Changing a minibinder against a DUF1573 domain-containing protein

The surface covered by this 93-residue helical minibinder was a patch of β-strands and adjoining loops on a DUF1573 domain-containing protein from Sphingobacteriaceae. All structures and binding outcomes here were computed, and none was measured in an experiment.

Target sequence: MKINKLAFAGILSMACLVSACGNGTKTNVAKAAQGDSVAGDTTQQKGQEALGKIEFEETAFDFGQVKEGEVVQHTFTFTNVGEAPVILSEVNASCGCTTPHYSKSPVLPGKKGEVKVAFDSKGQVGKQQKIVTVMSNATNGISTVQLRGEVQKAN

Starting binder: DFYFEYYLKKSKGARAFLQFFNFLINYNGASMTREEFLSYPNSDFRGLMKILIRLYRKNRSLFERFARKAARYYGYSEEEFLEDMEEFIEELQ

Each round changed the best design so far and was compared with it.

Round 1. Binder serine 43, which only grazed target Ser94, was changed to glutamate. The sequence containing it was predicted to bind more tightly and became the best design so far. Glu43 also only grazed Ser94, but the binder shifted: its Ile25 gained a backbone hydrogen bond to target Thr144, its Asp44 bonded to Ser94, and its Tyr40 left target Ile131. The benefit may have been indirect.

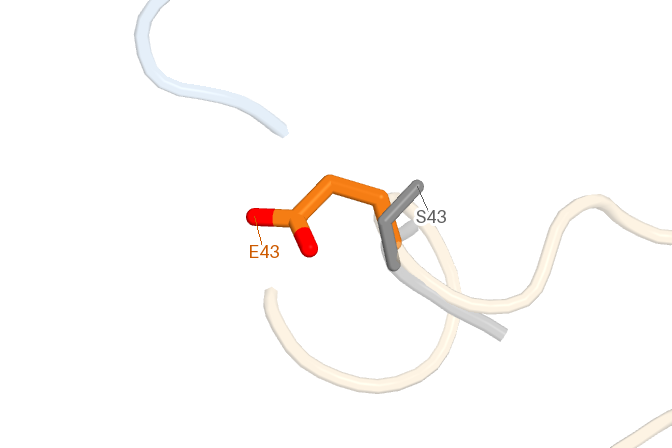
Binder serine 43 to glutamate, with the old binder overlaid on the new pose, the old side chain gray and the new orange; target residues, blue in close-ups, are too distant to appear. Here and below, any dashes link polar atoms that lie close in one sampled model; the text counts only contacts that most of the models share.

Round 2. Binder glutamate 36, loosely near target Lys127, Gln129 and Arg148, was changed to aspartate. With it, the modelled binder held the target about as firmly, and the change was not kept. Asp36 formed a salt bridge with Lys127 and rested against Gln129. Water competes for exposed charges, which may explain why the bridge added little.

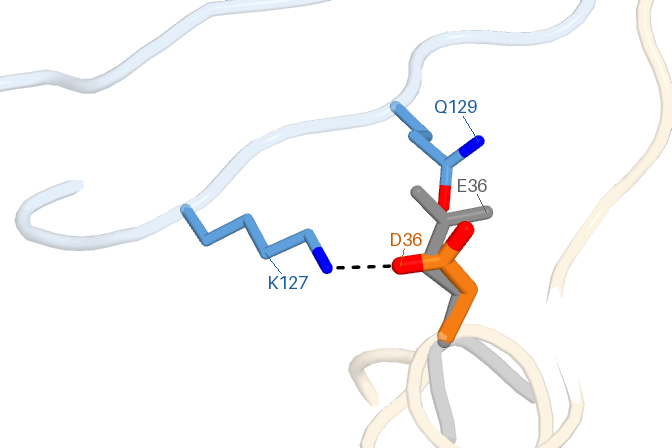
Binder glutamate 36 to aspartate, overlaid on the new pose, with target Lys127 and Gln129.

Round 3. Binder leucine 62, which lay against target Gly141 and Ile142, was changed to methionine, and arginine 72, without lasting target contact, to lysine. The predicted binding verdict was steady, so neither was kept. Met62 retained only Ile142, and Lys72 stayed clear of the target. Both changes preserved side-chain character, probably enough to be tolerated.

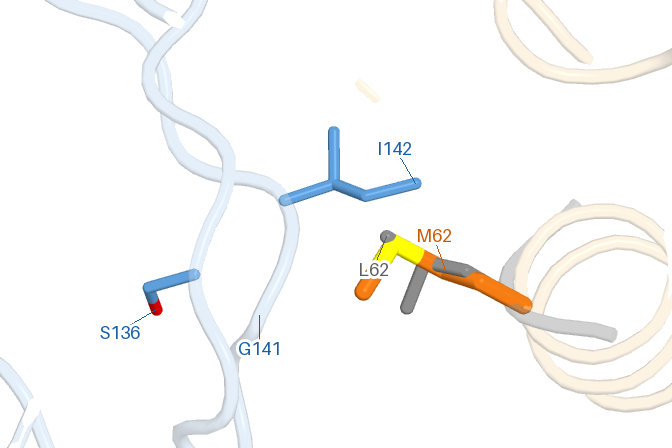
Binder leucine 62 to methionine, with target Ser136, Gly141 and Ile142.

Round 4. Binder leucine 55, nestled against target Met135 and Ile142, was changed to glutamate. This sequence was predicted to bind far more loosely and was dropped. No reliable pose emerged. A charge probably suited that greasy patch poorly, especially with target Glu90 nearby.

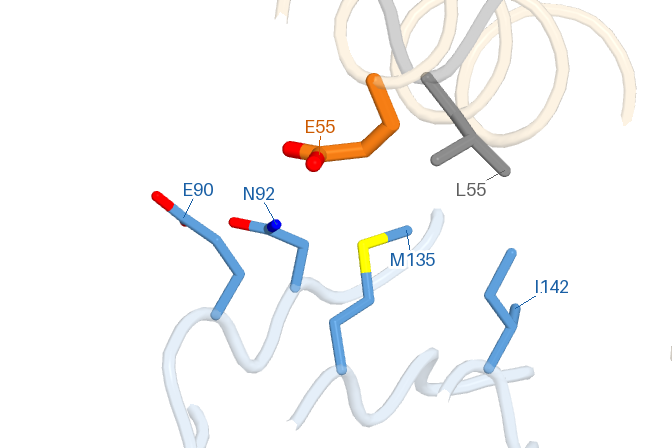
Binder leucine 55 to glutamate, with target Glu90, Asn92, Met135 and Ile142.

Round 5. Binder alanine 30, which touched target Thr59 and Gln146, was changed to glycine, and arginine 34, with no stable target contact, to glutamate. With both, the modelled binder held less firmly, and they were discarded. Gly30 barely reached either partner, Glu34 made no lasting contact, and the bond from binder Ile25 to target Thr144 disappeared. Either the missing methyl group or the charge reversal could have been responsible.

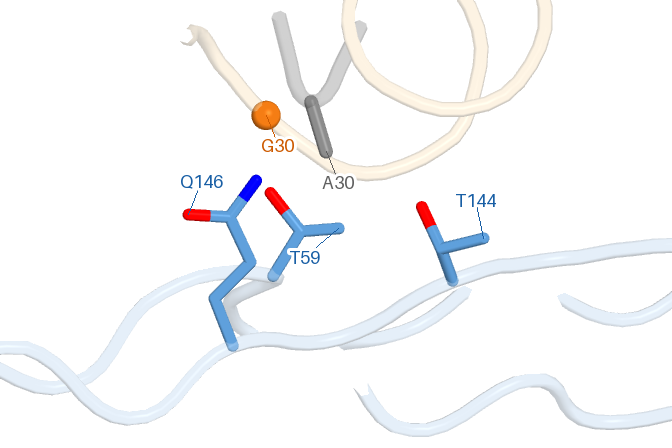
Binder alanine 30 to glycine, with target Thr59, Thr144 and Gln146.

Round 6. Binder leucine 18, in the second helix and without consistent target contact, was changed to tyrosine. Predicted binding worsened, so leucine stayed. Tyr18 made no consistent contact either, but the binder moved, trading the hydrogen bonds gained in round 1 for other contacts. The larger ring may have disturbed the binder's own packing.

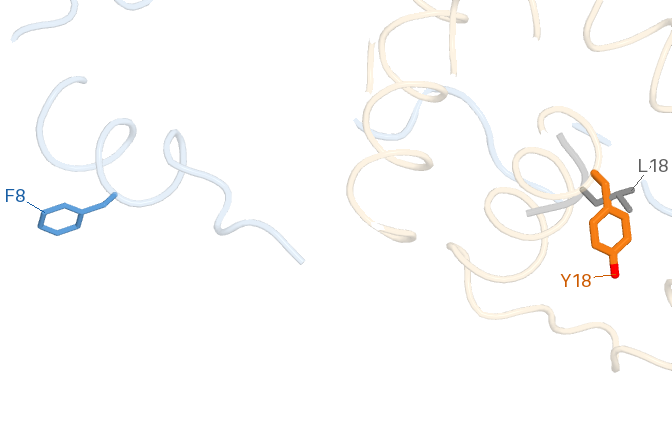
Binder leucine 18 to tyrosine, with target Phe8.

Round 7. Binder leucine 48, which sat against target Ser94 and Ile131, was changed to tryptophan. The resulting sequence was predicted to bind more loosely and was set aside. Trp48 kept both partners, but the pose shifted and the round 1 hydrogen bonds were lost. The bulky ring probably displaced its neighbors.

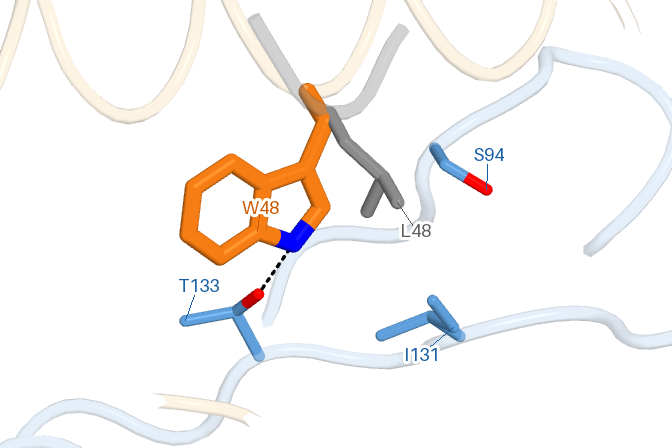
Binder leucine 48 to tryptophan, with target Ser94, Ile131 and Thr133.

Round 8. Binder leucine 18, still without a regular target partner, was changed to asparagine. With it, the binder was expected to hold less firmly, and the change was dropped. Asn18 found no partner, although binder Tyr40 returned to target Ile131. Since a large ring and a small polar group both fared worse, leucine probably supported the binder's fold.

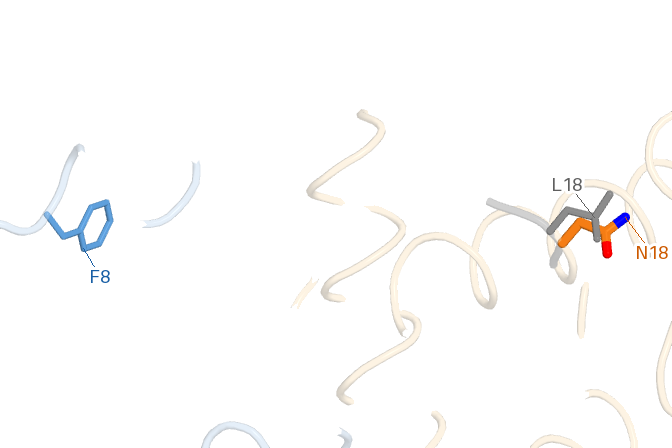
Binder leucine 18 to asparagine, with target Phe8.

Round 9. Binder glutamate 5, without lasting target contact, was changed to lysine, and tyrosine 40, which leaned on target Gln129 and hydrogen-bonded to its backbone, to leucine. The computed binding verdict improved, making this the best design so far. Lys5 stayed off the target, and Leu40 kept the packing without the bond. Binder Asn28 gained contact with target Ser143, and binder Glu43 bonded to target Gln124. The new pose may have helped, but neither change could be credited alone.

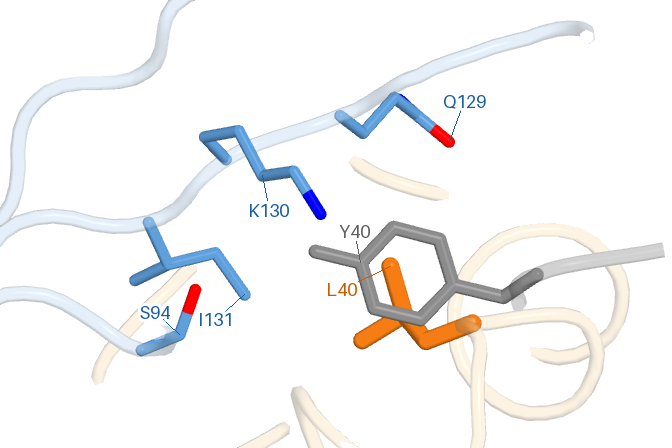
Binder tyrosine 40 to leucine, with target Ser94, Gln129, Lys130 and Ile131.

Round 10. Binder leucine 55, now resting on target Met135, was changed to tyrosine. The sequence containing it was predicted to bind more loosely and was not kept. Yet Tyr55 touched target Glu90, Thr133, Met135 and Ile142, and hydrogen-bonded to Asn92 and Thr133. Those contacts did not explain the loss, though with round 4 it suggested a preference for a compact, nonpolar side chain.

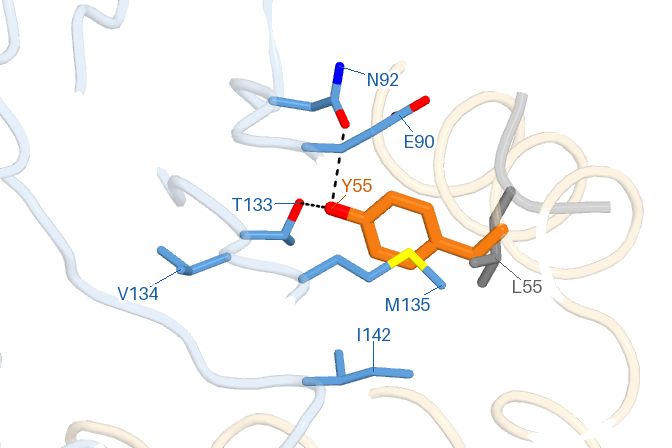
Binder leucine 55 to tyrosine, with target Glu90, Asn92, Thr133, Val134, Met135 and Ile142.

Round 11. Binder alanine 30, a loop residue against target Thr59, was changed to leucine. With it, the modelled binder held far less firmly, so alanine stayed. Leu30 reached target Thr59, Ala60 and Gln146, and the pose moved. The loop probably lay too close to the target to accommodate a larger side chain.

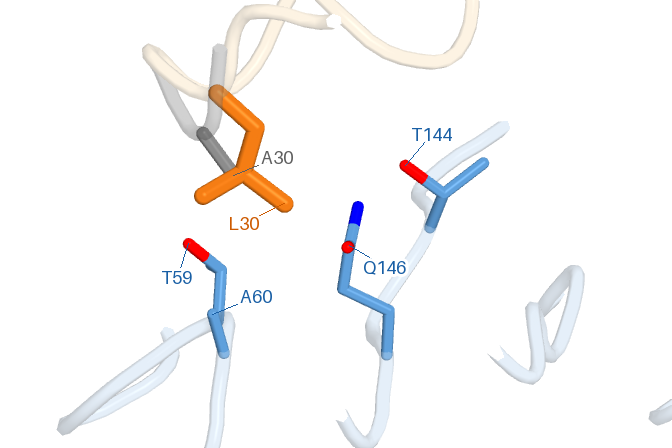
Binder alanine 30 to leucine, with target Thr59, Ala60, Thr144 and Gln146.

Round 12. Binder phenylalanine 81, in the last helix and without stable target contact, was changed to tyrosine. Predicted binding improved, and this became the best design so far. The pose shifted, but Tyr81 stayed off the target, so the contacts offered no explanation. The hydroxyl may have acted within the binder.

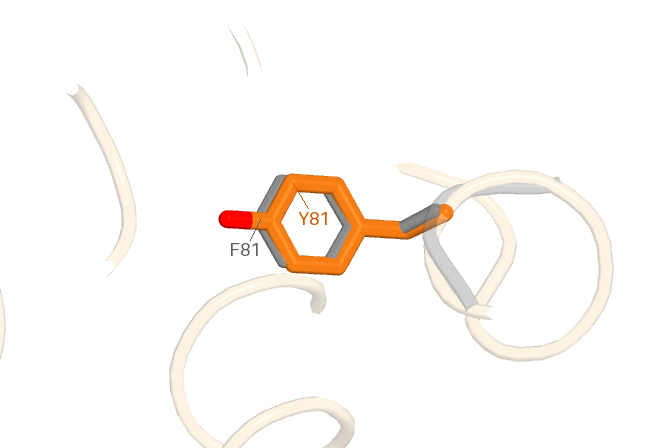
Binder phenylalanine 81 to tyrosine, overlaid on the new pose, with no target residue close enough to draw.

Round 13. Binder glycine 47, which just brushed target Ser94, was changed to asparagine. This sequence was predicted to bind far more loosely and was discarded. Asn47 pressed against Ser94 and bonded to its backbone, while binder Glu43 lost its contact with target Cys95. Having no side chain had probably let the helix approach this loop closely.

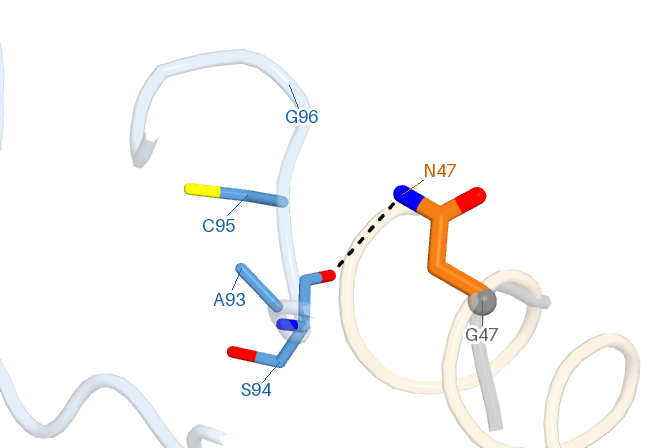
Binder glycine 47 to asparagine, overlaid on the new pose, with target Ala93, Ser94, Cys95 and Gly96.

Round 14. Binder phenylalanine 66, which covered target Asn140, Gly141 and Ile142, was changed to tyrosine. With it, the binder was expected to hold less firmly, and it was not kept. Tyr66 bonded to the Gly141 backbone but packed only against Ile142, which binder Leu55 no longer touched. Accommodating the hydroxyl probably pulled the ring off the loop.

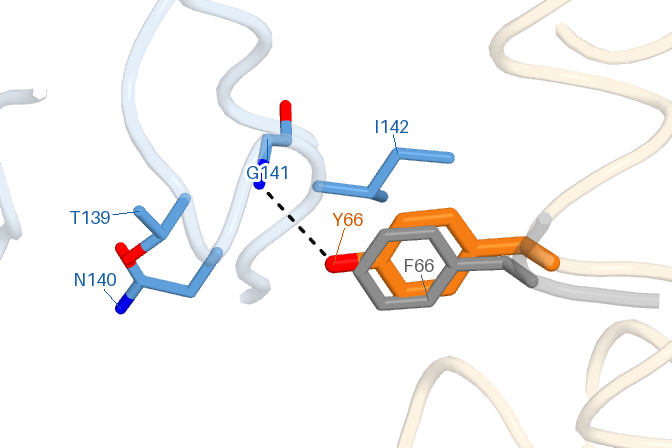
Binder phenylalanine 66 to tyrosine, with target Thr139, Asn140, Gly141 and Ile142.

Round 15. Binder phenylalanine 66, on that same target loop, was changed to leucine, and glutamate 83, without lasting target contact, to glutamine. The computed binding verdict worsened sharply, and both were dropped. Gln83 stayed off the target. Leu66 touched only target Ile142, which lost contact with binder Leu24, Leu55 and Leu62. The ring may have organized this hydrophobic cluster, although the second change prevented firm attribution.

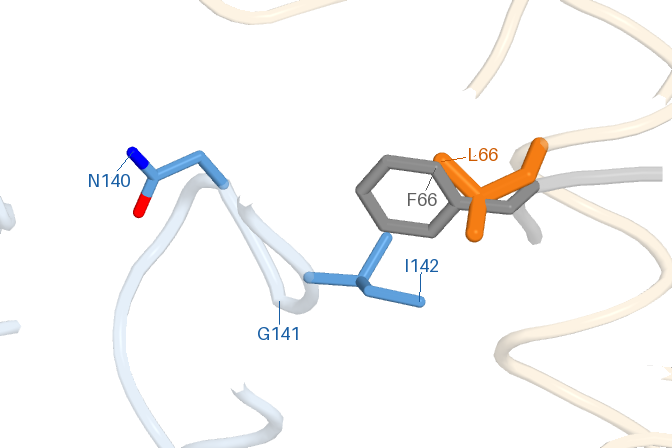
Binder phenylalanine 66 to leucine, with target Asn140, Gly141 and Ile142.

Round 16. Binder isoleucine 25, packed against target Ile131, was changed to alanine. The sequence containing it was predicted to bind far more loosely, so isoleucine stayed. Ala25 only skimmed target Thr144 and Gln146, and binder Lys58 lost its salt bridge with target Glu90. Alanine was probably too short to cover Ile131.

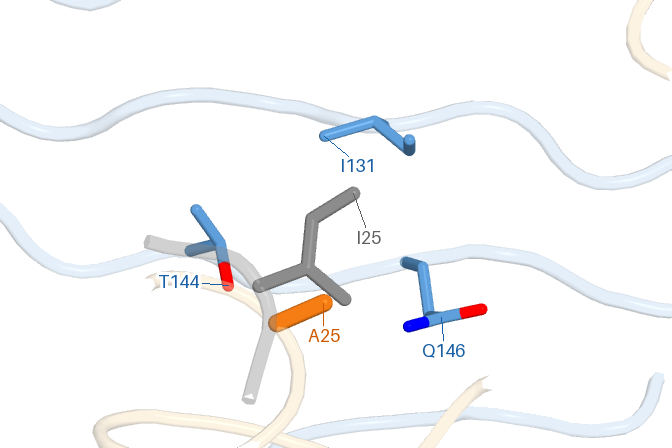
Binder isoleucine 25 to alanine, with target Ile131, Thr144 and Gln146.

Round 17. Binder glutamate 79, with no regular target partner, was changed to glutamine. With it, the modelled binder held about as firmly, and the change was not carried forward. Gln79 found no partner either, suggesting this charge mattered little.

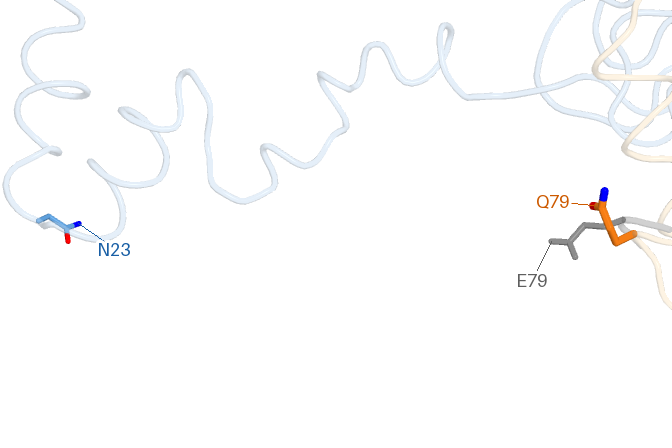
Binder glutamate 79 to glutamine, with target Asn23.

Round 18. Binder isoleucine 25, against target Ile131, was changed to leucine, and glutamate 43, against target Cys95, to alanine. Predicted binding worsened greatly, and both were discarded. Leu25 still touched Ile131, Ala43 merely grazed target Ser94, and binder Leu55 left target Ile142. Altered branching, loss of the glutamate adopted in round 1, or both could have been the cause.

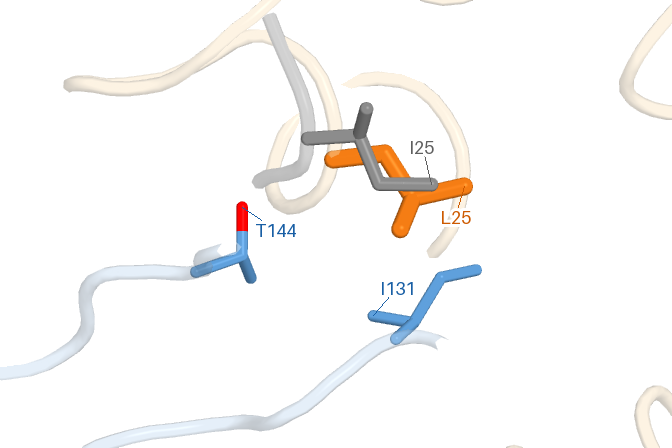
Binder isoleucine 25 to leucine, overlaid on the new pose, with target Ile131 and Thr144.

The best design overall came from round 12 and was predicted to bind far better than the start, with a confidently modelled interface. It carried glutamate 5 to lysine, tyrosine 40 to leucine, serine 43 to glutamate and phenylalanine 81 to tyrosine.

Final binder: DFYFKYYLKKSKGARAFLQFFNFLINYNGASMTREEFLSLPNEDFRGLMKILIRLYRKNRSLFERFARKAARYYGYSEEEYLEDMEEFIEELQ

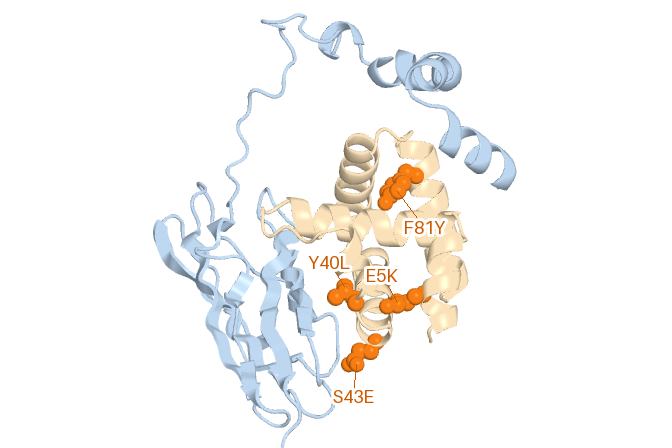
The final complex, with the target pale blue, the binder pale orange and side chains differing from the start as orange spheres.

For this target, the predictions favored covering two hydrophobic patches with closely fitting side chains. Binder Ile25, Met32 and Leu48 covered target Ile131, while binder Leu24, Leu55, Leu62 and Phe66 surrounded target Ile142. They also favored small residues at close approaches, namely binder Ala30 and Gly47, along with glutamate at 43 and leucine at 18.

Polar contacts bordered these patches, though their importance was not tested directly. Binder Asp44 paired with target Lys130, binder Arg54 and Lys58 paired with target Glu90, and binder Asn28, Ala30 and Ser31 hydrogen-bonded along the target strand at Thr144, Gln146 and Arg148.

The predictions disfavored extra bulk at binder positions 30, 47 and 48, charge or a polar ring at 55, an added hydroxyl at 66, and a shortened side chain at 25. They favored preserving this close fit over adding contacts, since new hydrogen bonds at 47, 55 and 66 all came with weaker predicted binding.